Scientist: Which surface does this nanobody cover on its target, a bacterial response regulatory domain-containing protein?

The target: MSQKILVVDDCRLTREITRDMLDEAGFEVVTAECALSANPLIEASPPPDLILMDVVLPDVSGDRKARRMKSREVSRTIPVVLISTKPRDELRRLARQSGADGFLQKPLSRSLLLEEINRLLSS

The starting nanobody: EVQLVESGGGLVQPGGSLTLSCAASGFTFSTSIMAWYRQAPGKKRELVAFIFEDGSTRYMDSVKGRFTISRDNAKNSVYLQMNSLRAEDTAVYYCAALIRGRSKPSWGQGTLVTVSS

This is the structural model for those sequences.
Amino acid sequence: MSQKILVVDDCRLTREITRDMLDEAGFEVVTAECALSANPLIEASPPPDLILMDVVLPDVSGDRKARRMKSREVSRTIPVVLISTKPRDELRRLARQSGADGFLQKPLSRSLLLEEINRLLSS
Amino acid sequence: EVQLVESGGGLVQPGGSLTLSCAASGFTFSTSIMAWYRQAPGKKRELVAFIFEDGSTRYMDSVKGRFTISRDNAKNSVYLQMNSLRAEDTAVYYCAALIRGRSKPSWGQGTLVTVSS
Repeated sequence: MSQKILVVDDCRLTREITRDMLDEAGFEVVTAECALSANPLIEASPPPDLILMDVVLPDVSGDRKARRMKSREVSRTIPVVLISTKPRDELRRLARQSGADGFLQKPLSRSLLLEEINRLLSS
Repeated sequence: EVQLVESGGGLVQPGGSLTLSCAASGFTFSTSIMAWYRQAPGKKRELVAFIFEDGSTRYMDSVKGRFTISRDNAKNSVYLQMNSLRAEDTAVYYCAALIRGRSKPSWGQGTLVTVSS
């Protein structure tokens, strides 16, 4: 059974590019365009095994969404990787403050993306 | 200055064919992912197809088998060959570029395609 990755990003092209990278690696991919529309996917049965969360979203920033997820038992254990164009030091700070499990700087490279996902999924 | 200029739109009968072109300037074309979007009247803009820098292509289900995206790095151009056109393909078609190092696409002005008898 393949592992499920949720991709949250408001740009359709970016979501489809990310899906292509993950599909080739054998993951099941679901997508959402904002933090609110991600909720039913986060709460699904089964839930995602990992979430790639863009920091810049139209409703609630991805770091704030991650913080809320980590405060709730239903979603606390789902690994969250923050994705952003922000400088690496700032993104590291946002991940620490939100409780996110990792971060990746845009533009995404296939190898760095898969390395981070595999690190977190190997628990 | 980033510029994307679409051309080739027009009126075509159902079942017909049309080729759209997009001339790009102001950025490194060969390292960019290029895409076509469309916006039908009263609808949200939707992705149609995209092409990676290495030439590999991806299509949304609504156009698979009928549309072909291609690129010419020597001419800094991307194309959309549209075959077996249907009334629901009527839209303004936009060229889009995801430029290396940027998080949001750059957009063209659009070219109108009307499929009508």

Colleague: It covers a helix bearing the hydrophobic L13 and I17 and the acidic E16 and D20, along with neighboring loops. The binder's A35, Y37, L47 and F50 gather around target L13, while its I33, F50 and F52 meet target I17. Numbering is sequential along each chain, with no antibody scheme. All structures and binding effects here come from computation, not measurement.

Scientist: Call the best design so far the parent. Does the F50Y candidate lose or gain affinity relative to it?

Colleague: It loses a great deal of predicted affinity. F50, in CDR2, rests against target L13, E16 and I17, and tyrosine keeps those neighbors. The contacts don't explain the loss, though the added hydroxyl may be hard to accommodate.

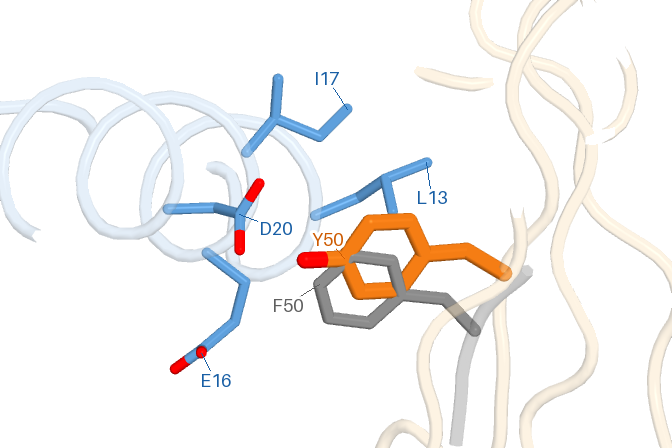
F50Y beside target L13, E16, I17 and D20, with the old side chain gray, the new one orange and target residues blue. The close-ups each come from a single predicted structure, whose polar contacts are dashed; a bond that most other predictions lack is treated as absent in the text.

Scientist: So if I introduce F52L, does binding go down?

Colleague: Yes, predicted binding drops. The CDR2 phenylalanine lies against target I17 and D20, whereas leucine only grazes I17, M21 and R110. The binder shifts: its F50 reaches target D20 and its R100 reaches P107, but its L47 leaves target R12 and its M60 leaves E16. The broad ring probably helps seat it on the helix.

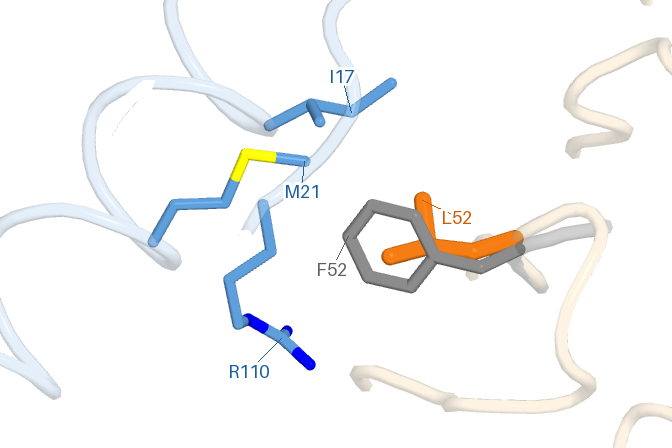
F52L near target I17, M21 and R110, with the old binder laid onto the new pose.

Scientist: Estimate whether G101S improves, impairs or maintains binding.

Colleague: It likely maintains it. This CDR3 glycine just brushes target P107, and serine finds no lasting partner. Little seems to depend on that touch, and the parent keeps glycine.

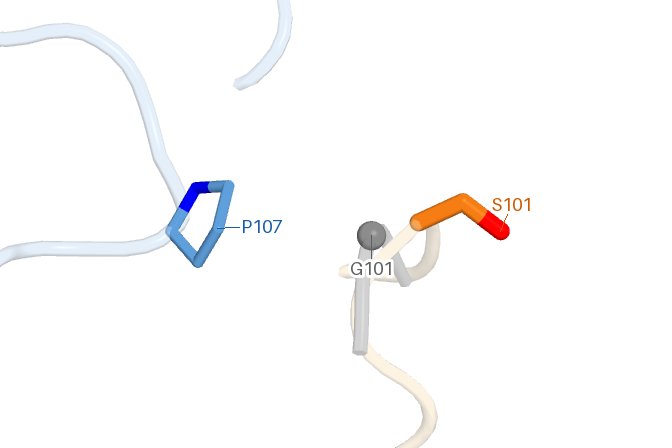
G101S near target P107.

Scientist: Can you tell me whether P105E loses or gains affinity?

Colleague: Neither gain nor loss is predicted. The CDR3 proline sits against target C11. Glutamate keeps that contact and reaches target L13, while binder M60 loses touch with target E16. These changes may offset each other, and the edit is not kept.

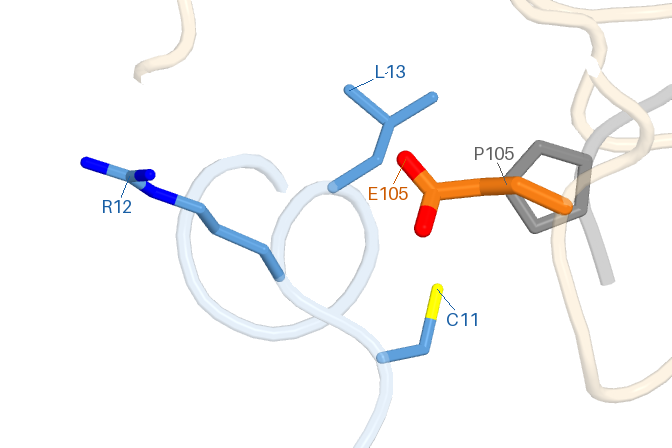
P105E beside target C11, R12 and L13.

Scientist: If I put in I33D, does binding fall?

Colleague: Yes, it is predicted to fall sharply. I33, in CDR1, makes a hydrophobic contact with target I17, and with aspartate the binder can't be placed reliably. A charge that prefers water is presumably a poor partner for that nonpolar side chain.

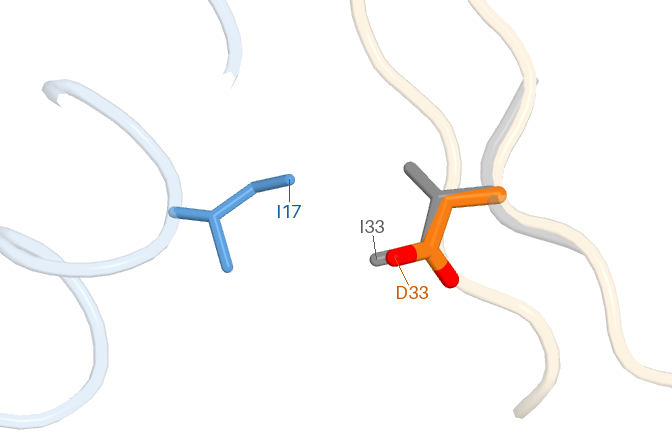
I33D near target I17, with the candidate laid onto the parent's pose.

Scientist: What is your estimate for F50N: improved, impaired or maintained binding?

Colleague: Likely impaired, and severely. Phenylalanine spans target L13, E16 and I17, but the asparagine candidate has no dependable binding arrangement. A small polar amide probably can't replace the ring's nonpolar surface. Together with tyrosine, this suggests a site that dislikes added polarity.

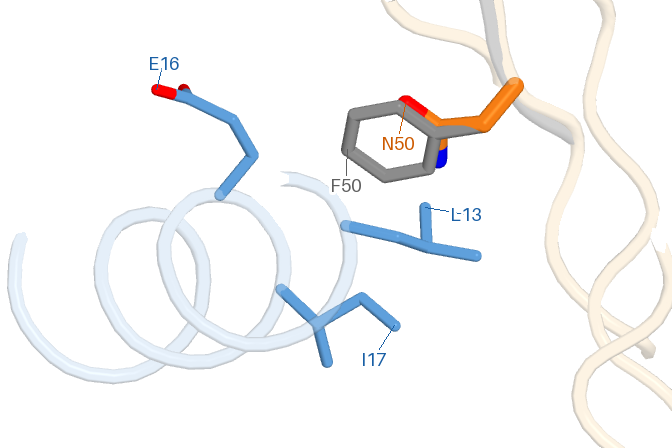
F50N near target L13, E16 and I17, with the candidate laid onto the parent's pose.

Scientist: Does S103Y gain or lose affinity against the parent?

Colleague: It loses heavily in the prediction. The CDR3 serine lightly touches target T14, T85 and K106, and with tyrosine the binder's placement becomes uncertain. My inference is that a bulky, rigid ring doesn't fit among those residues.

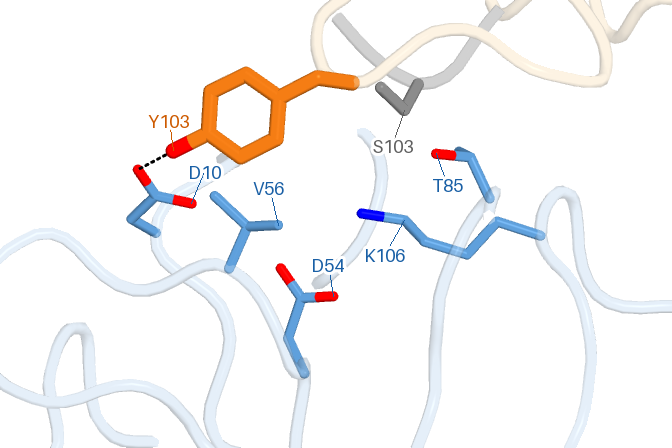
S103Y with target D10, D54, V56, T85 and K106.

Scientist: And if I introduce L98I, does binding go down?

Colleague: Yes, modelled binding drops. Leucine at this CDR3 position skims target L13, T14 and I17, while isoleucine settles against L13 alone. Both are hydrophobic and equal in size, so shape may matter: isoleucine branches closer to the backbone.

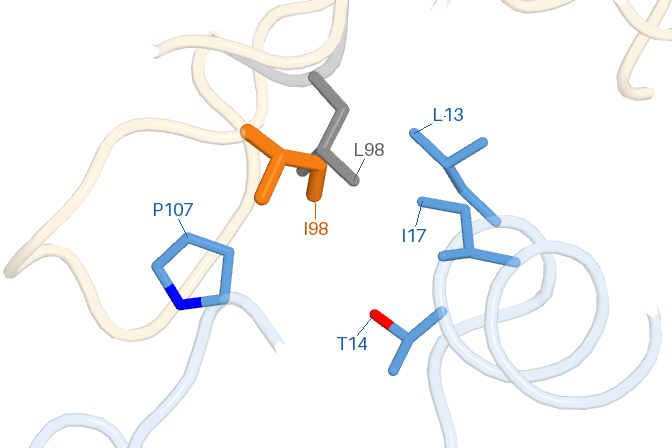
L98I beside target L13, T14, I17 and P107.

Scientist: Would you expect R58S to improve, impair or maintain binding?

Colleague: It likely impairs it greatly. R58, in CDR2, forms a salt bridge with target D20, and the serine candidate finds no convincing position on the target. Serine is short and uncharged, so losing that pairing is a plausible cause. The starting design is still the parent.

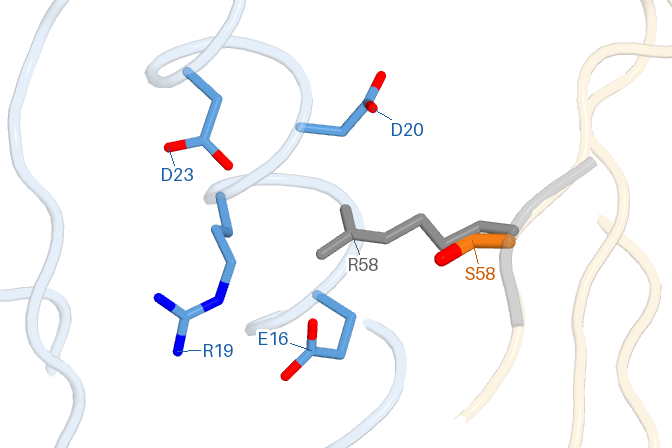
R58S near target E16, R19, D20 and D23, with the candidate laid onto the parent's pose.

Scientist: Tell me whether the R100P candidate loses or gains affinity.

Colleague: It gains predicted affinity. The CDR3 arginine has no stable partner on the target, and proline only brushes target P107. So faint a contact explains little, but proline restricts the backbone and may hold the loop in a suitable shape. R100P is carried forward.

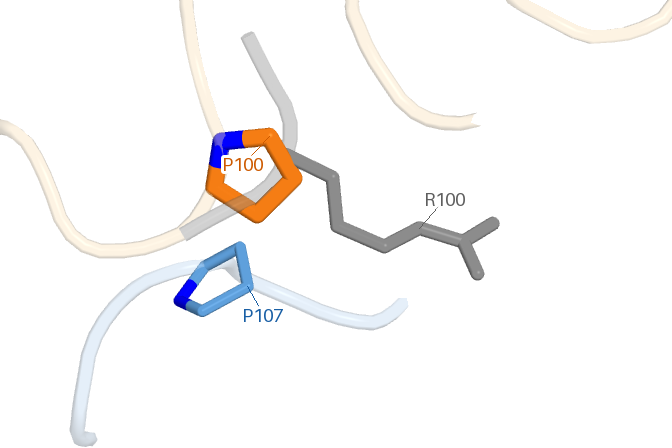
R100P near target P107.

Scientist: So if I add S103D, does binding go down?

Colleague: No, it is predicted to go up. Where serine only grazes the target, aspartate forms a salt bridge with target K106. It also sits near the like charge of target D54, but the favorable interaction seems to outweigh any repulsion. The parent now carries R100P/S103D.

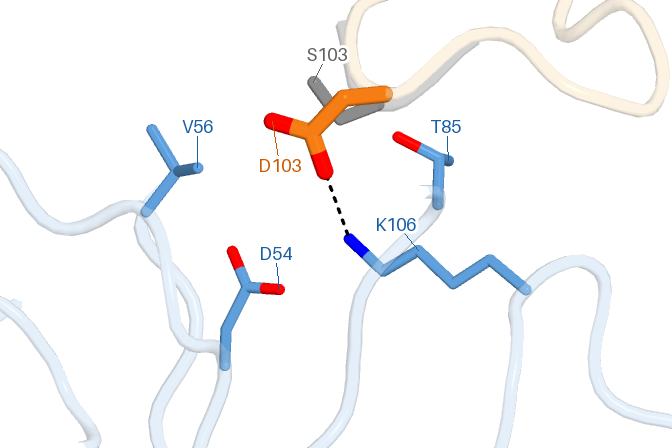
S103D beside target D54, V56, T85 and K106.

Scientist: Estimate the effect of E53D on binding.

Colleague: It likely maintains it. Neither acid at this CDR2 position holds a contact with the target, so shortening the side chain while keeping its charge appears to matter little. The parent retains E53.

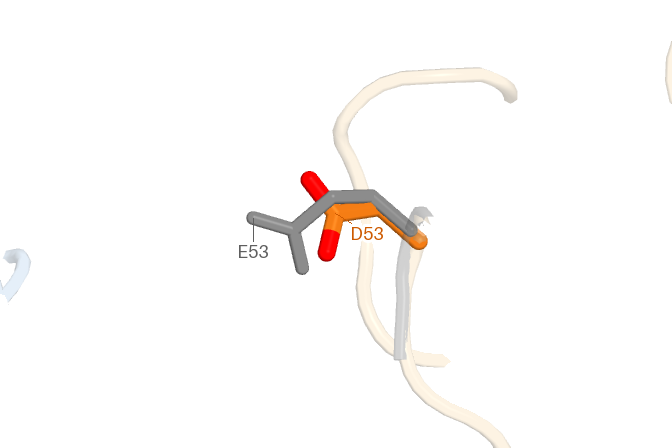
E53D, with no target residue close enough to be drawn.

Scientist: Does D103Q lose or gain affinity relative to the parent?

Colleague: Neither, by the prediction. Glutamine gives up the salt bridge with target K106, but replaces the repulsion from target D54 with a hydrogen bond and leans on target V56. A negative charge therefore seems optional if a polar side chain finds other partners here. D103 stays.

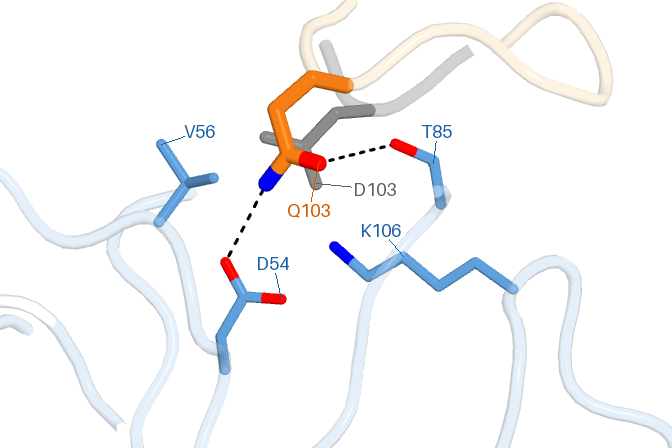
D103Q beside target D54, V56, T85 and K106.

Scientist: If I make the edit L98H, does binding drop?

Colleague: Yes, computed binding drops steeply. In this parent, L98 rests on target L13. Histidine lies against target I17 instead, and binder F52 loses its own contact with I17. Since nonpolar isoleucine also falls short, the site probably needs leucine's shape as well as its hydrophobicity.

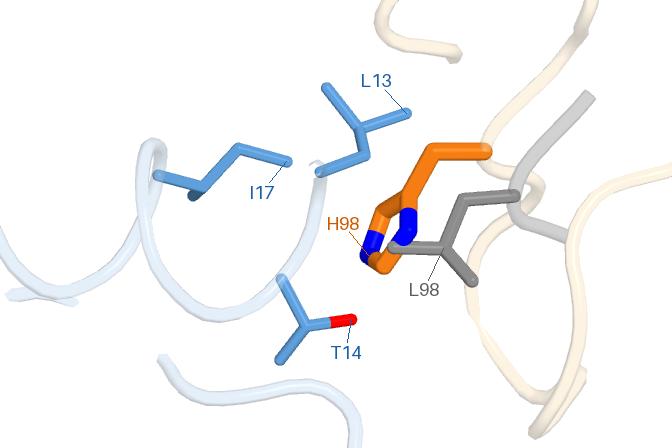
L98H beside target L13, T14 and I17.

Scientist: Would T57P improve, impair or maintain binding?

Colleague: It likely improves it. Neither threonine nor proline keeps a contact with the target, so the contacts offer no explanation. Proline might steady CDR2 next to binder R58, the partner of target D20. T57P joins the parent.

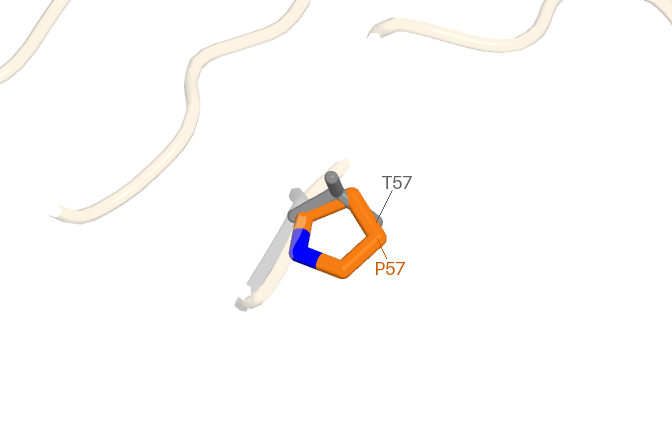
T57P, with no target residue close enough to be drawn.

Scientist: On this parent, does F50Y lose or gain affinity?

Colleague: It loses predicted affinity, though less severely than on the starting design. Tyrosine keeps the contacts with target L13, E16 and I17 and adds a hydrogen bond to the E16 backbone, but binder F52 loses touch with target D20. The new bond apparently doesn't repay the cost of fitting in the hydroxyl, and F50 stays.

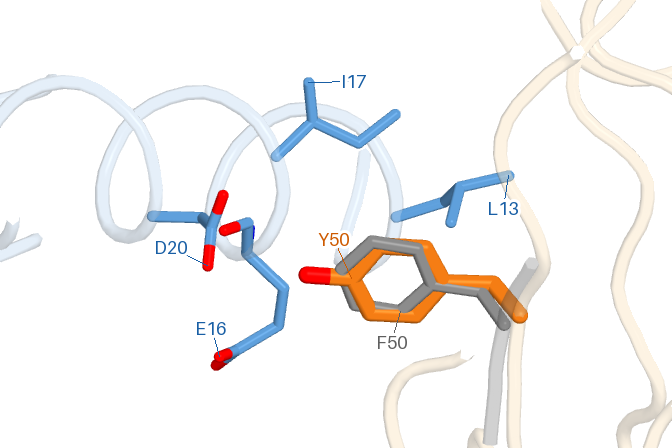
F50Y beside target L13, E16, I17 and D20.

Scientist: Which design ranks best overall?

Colleague: The one carrying T57P/R100P/S103D, which is predicted to bind far better than the start and has a confidently modelled interface.

Its sequence: EVQLVESGGGLVQPGGSLTLSCAASGFTFSTSIMAWYRQAPGKKRELVAFIFEDGSPRYMDSVKGRFTISRDNAKNSVYLQMNSLRAEDTAVYYCAALIPGRDKPSWGQGTLVTVSS

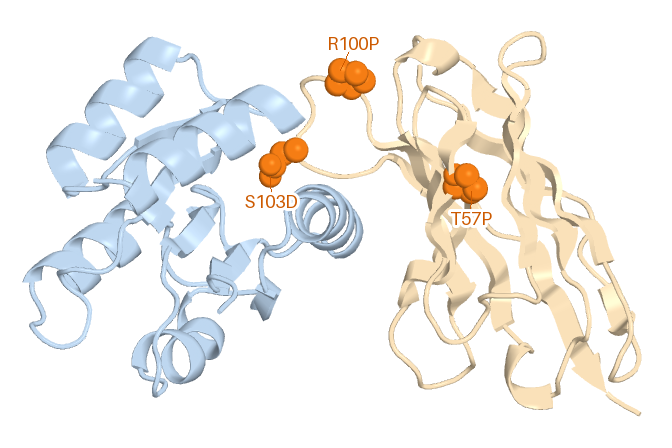
The whole final complex, with the target pale blue, the binder pale orange and the side chains of T57P/R100P/S103D as orange spheres.

Scientist: What does this target want from a binder?

Colleague: The predictions favor a closely fitted hydrophobic surface over target L13 and I17, with isoleucine at binder position 33, phenylalanines at 50 and 52, and leucine at 98. The binder's framework residues A35, Y37, L47 and M60 extend the cover over the helix, though no candidate tests them.

Around that center, they favor polar partners: binder R58 for target D20, and at binder position 103 either aspartate for target K106 or glutamine for target D54. Binder K104 also pairs with target D10 in the final design, but is untested. Prolines are favored at binder positions 57 and 100, perhaps for loop shape, while 53, 101 and 105 tolerate the edits tried.

In the binder, the predictions argue against a charge like aspartate's at 33, tyrosine or asparagine at 50, leucine at 52, serine at 58, isoleucine or histidine at 98, and a bulky tyrosine at 103. They favor preserving the hydrophobic center and its neighboring salt bridge while adjusting the loops around them.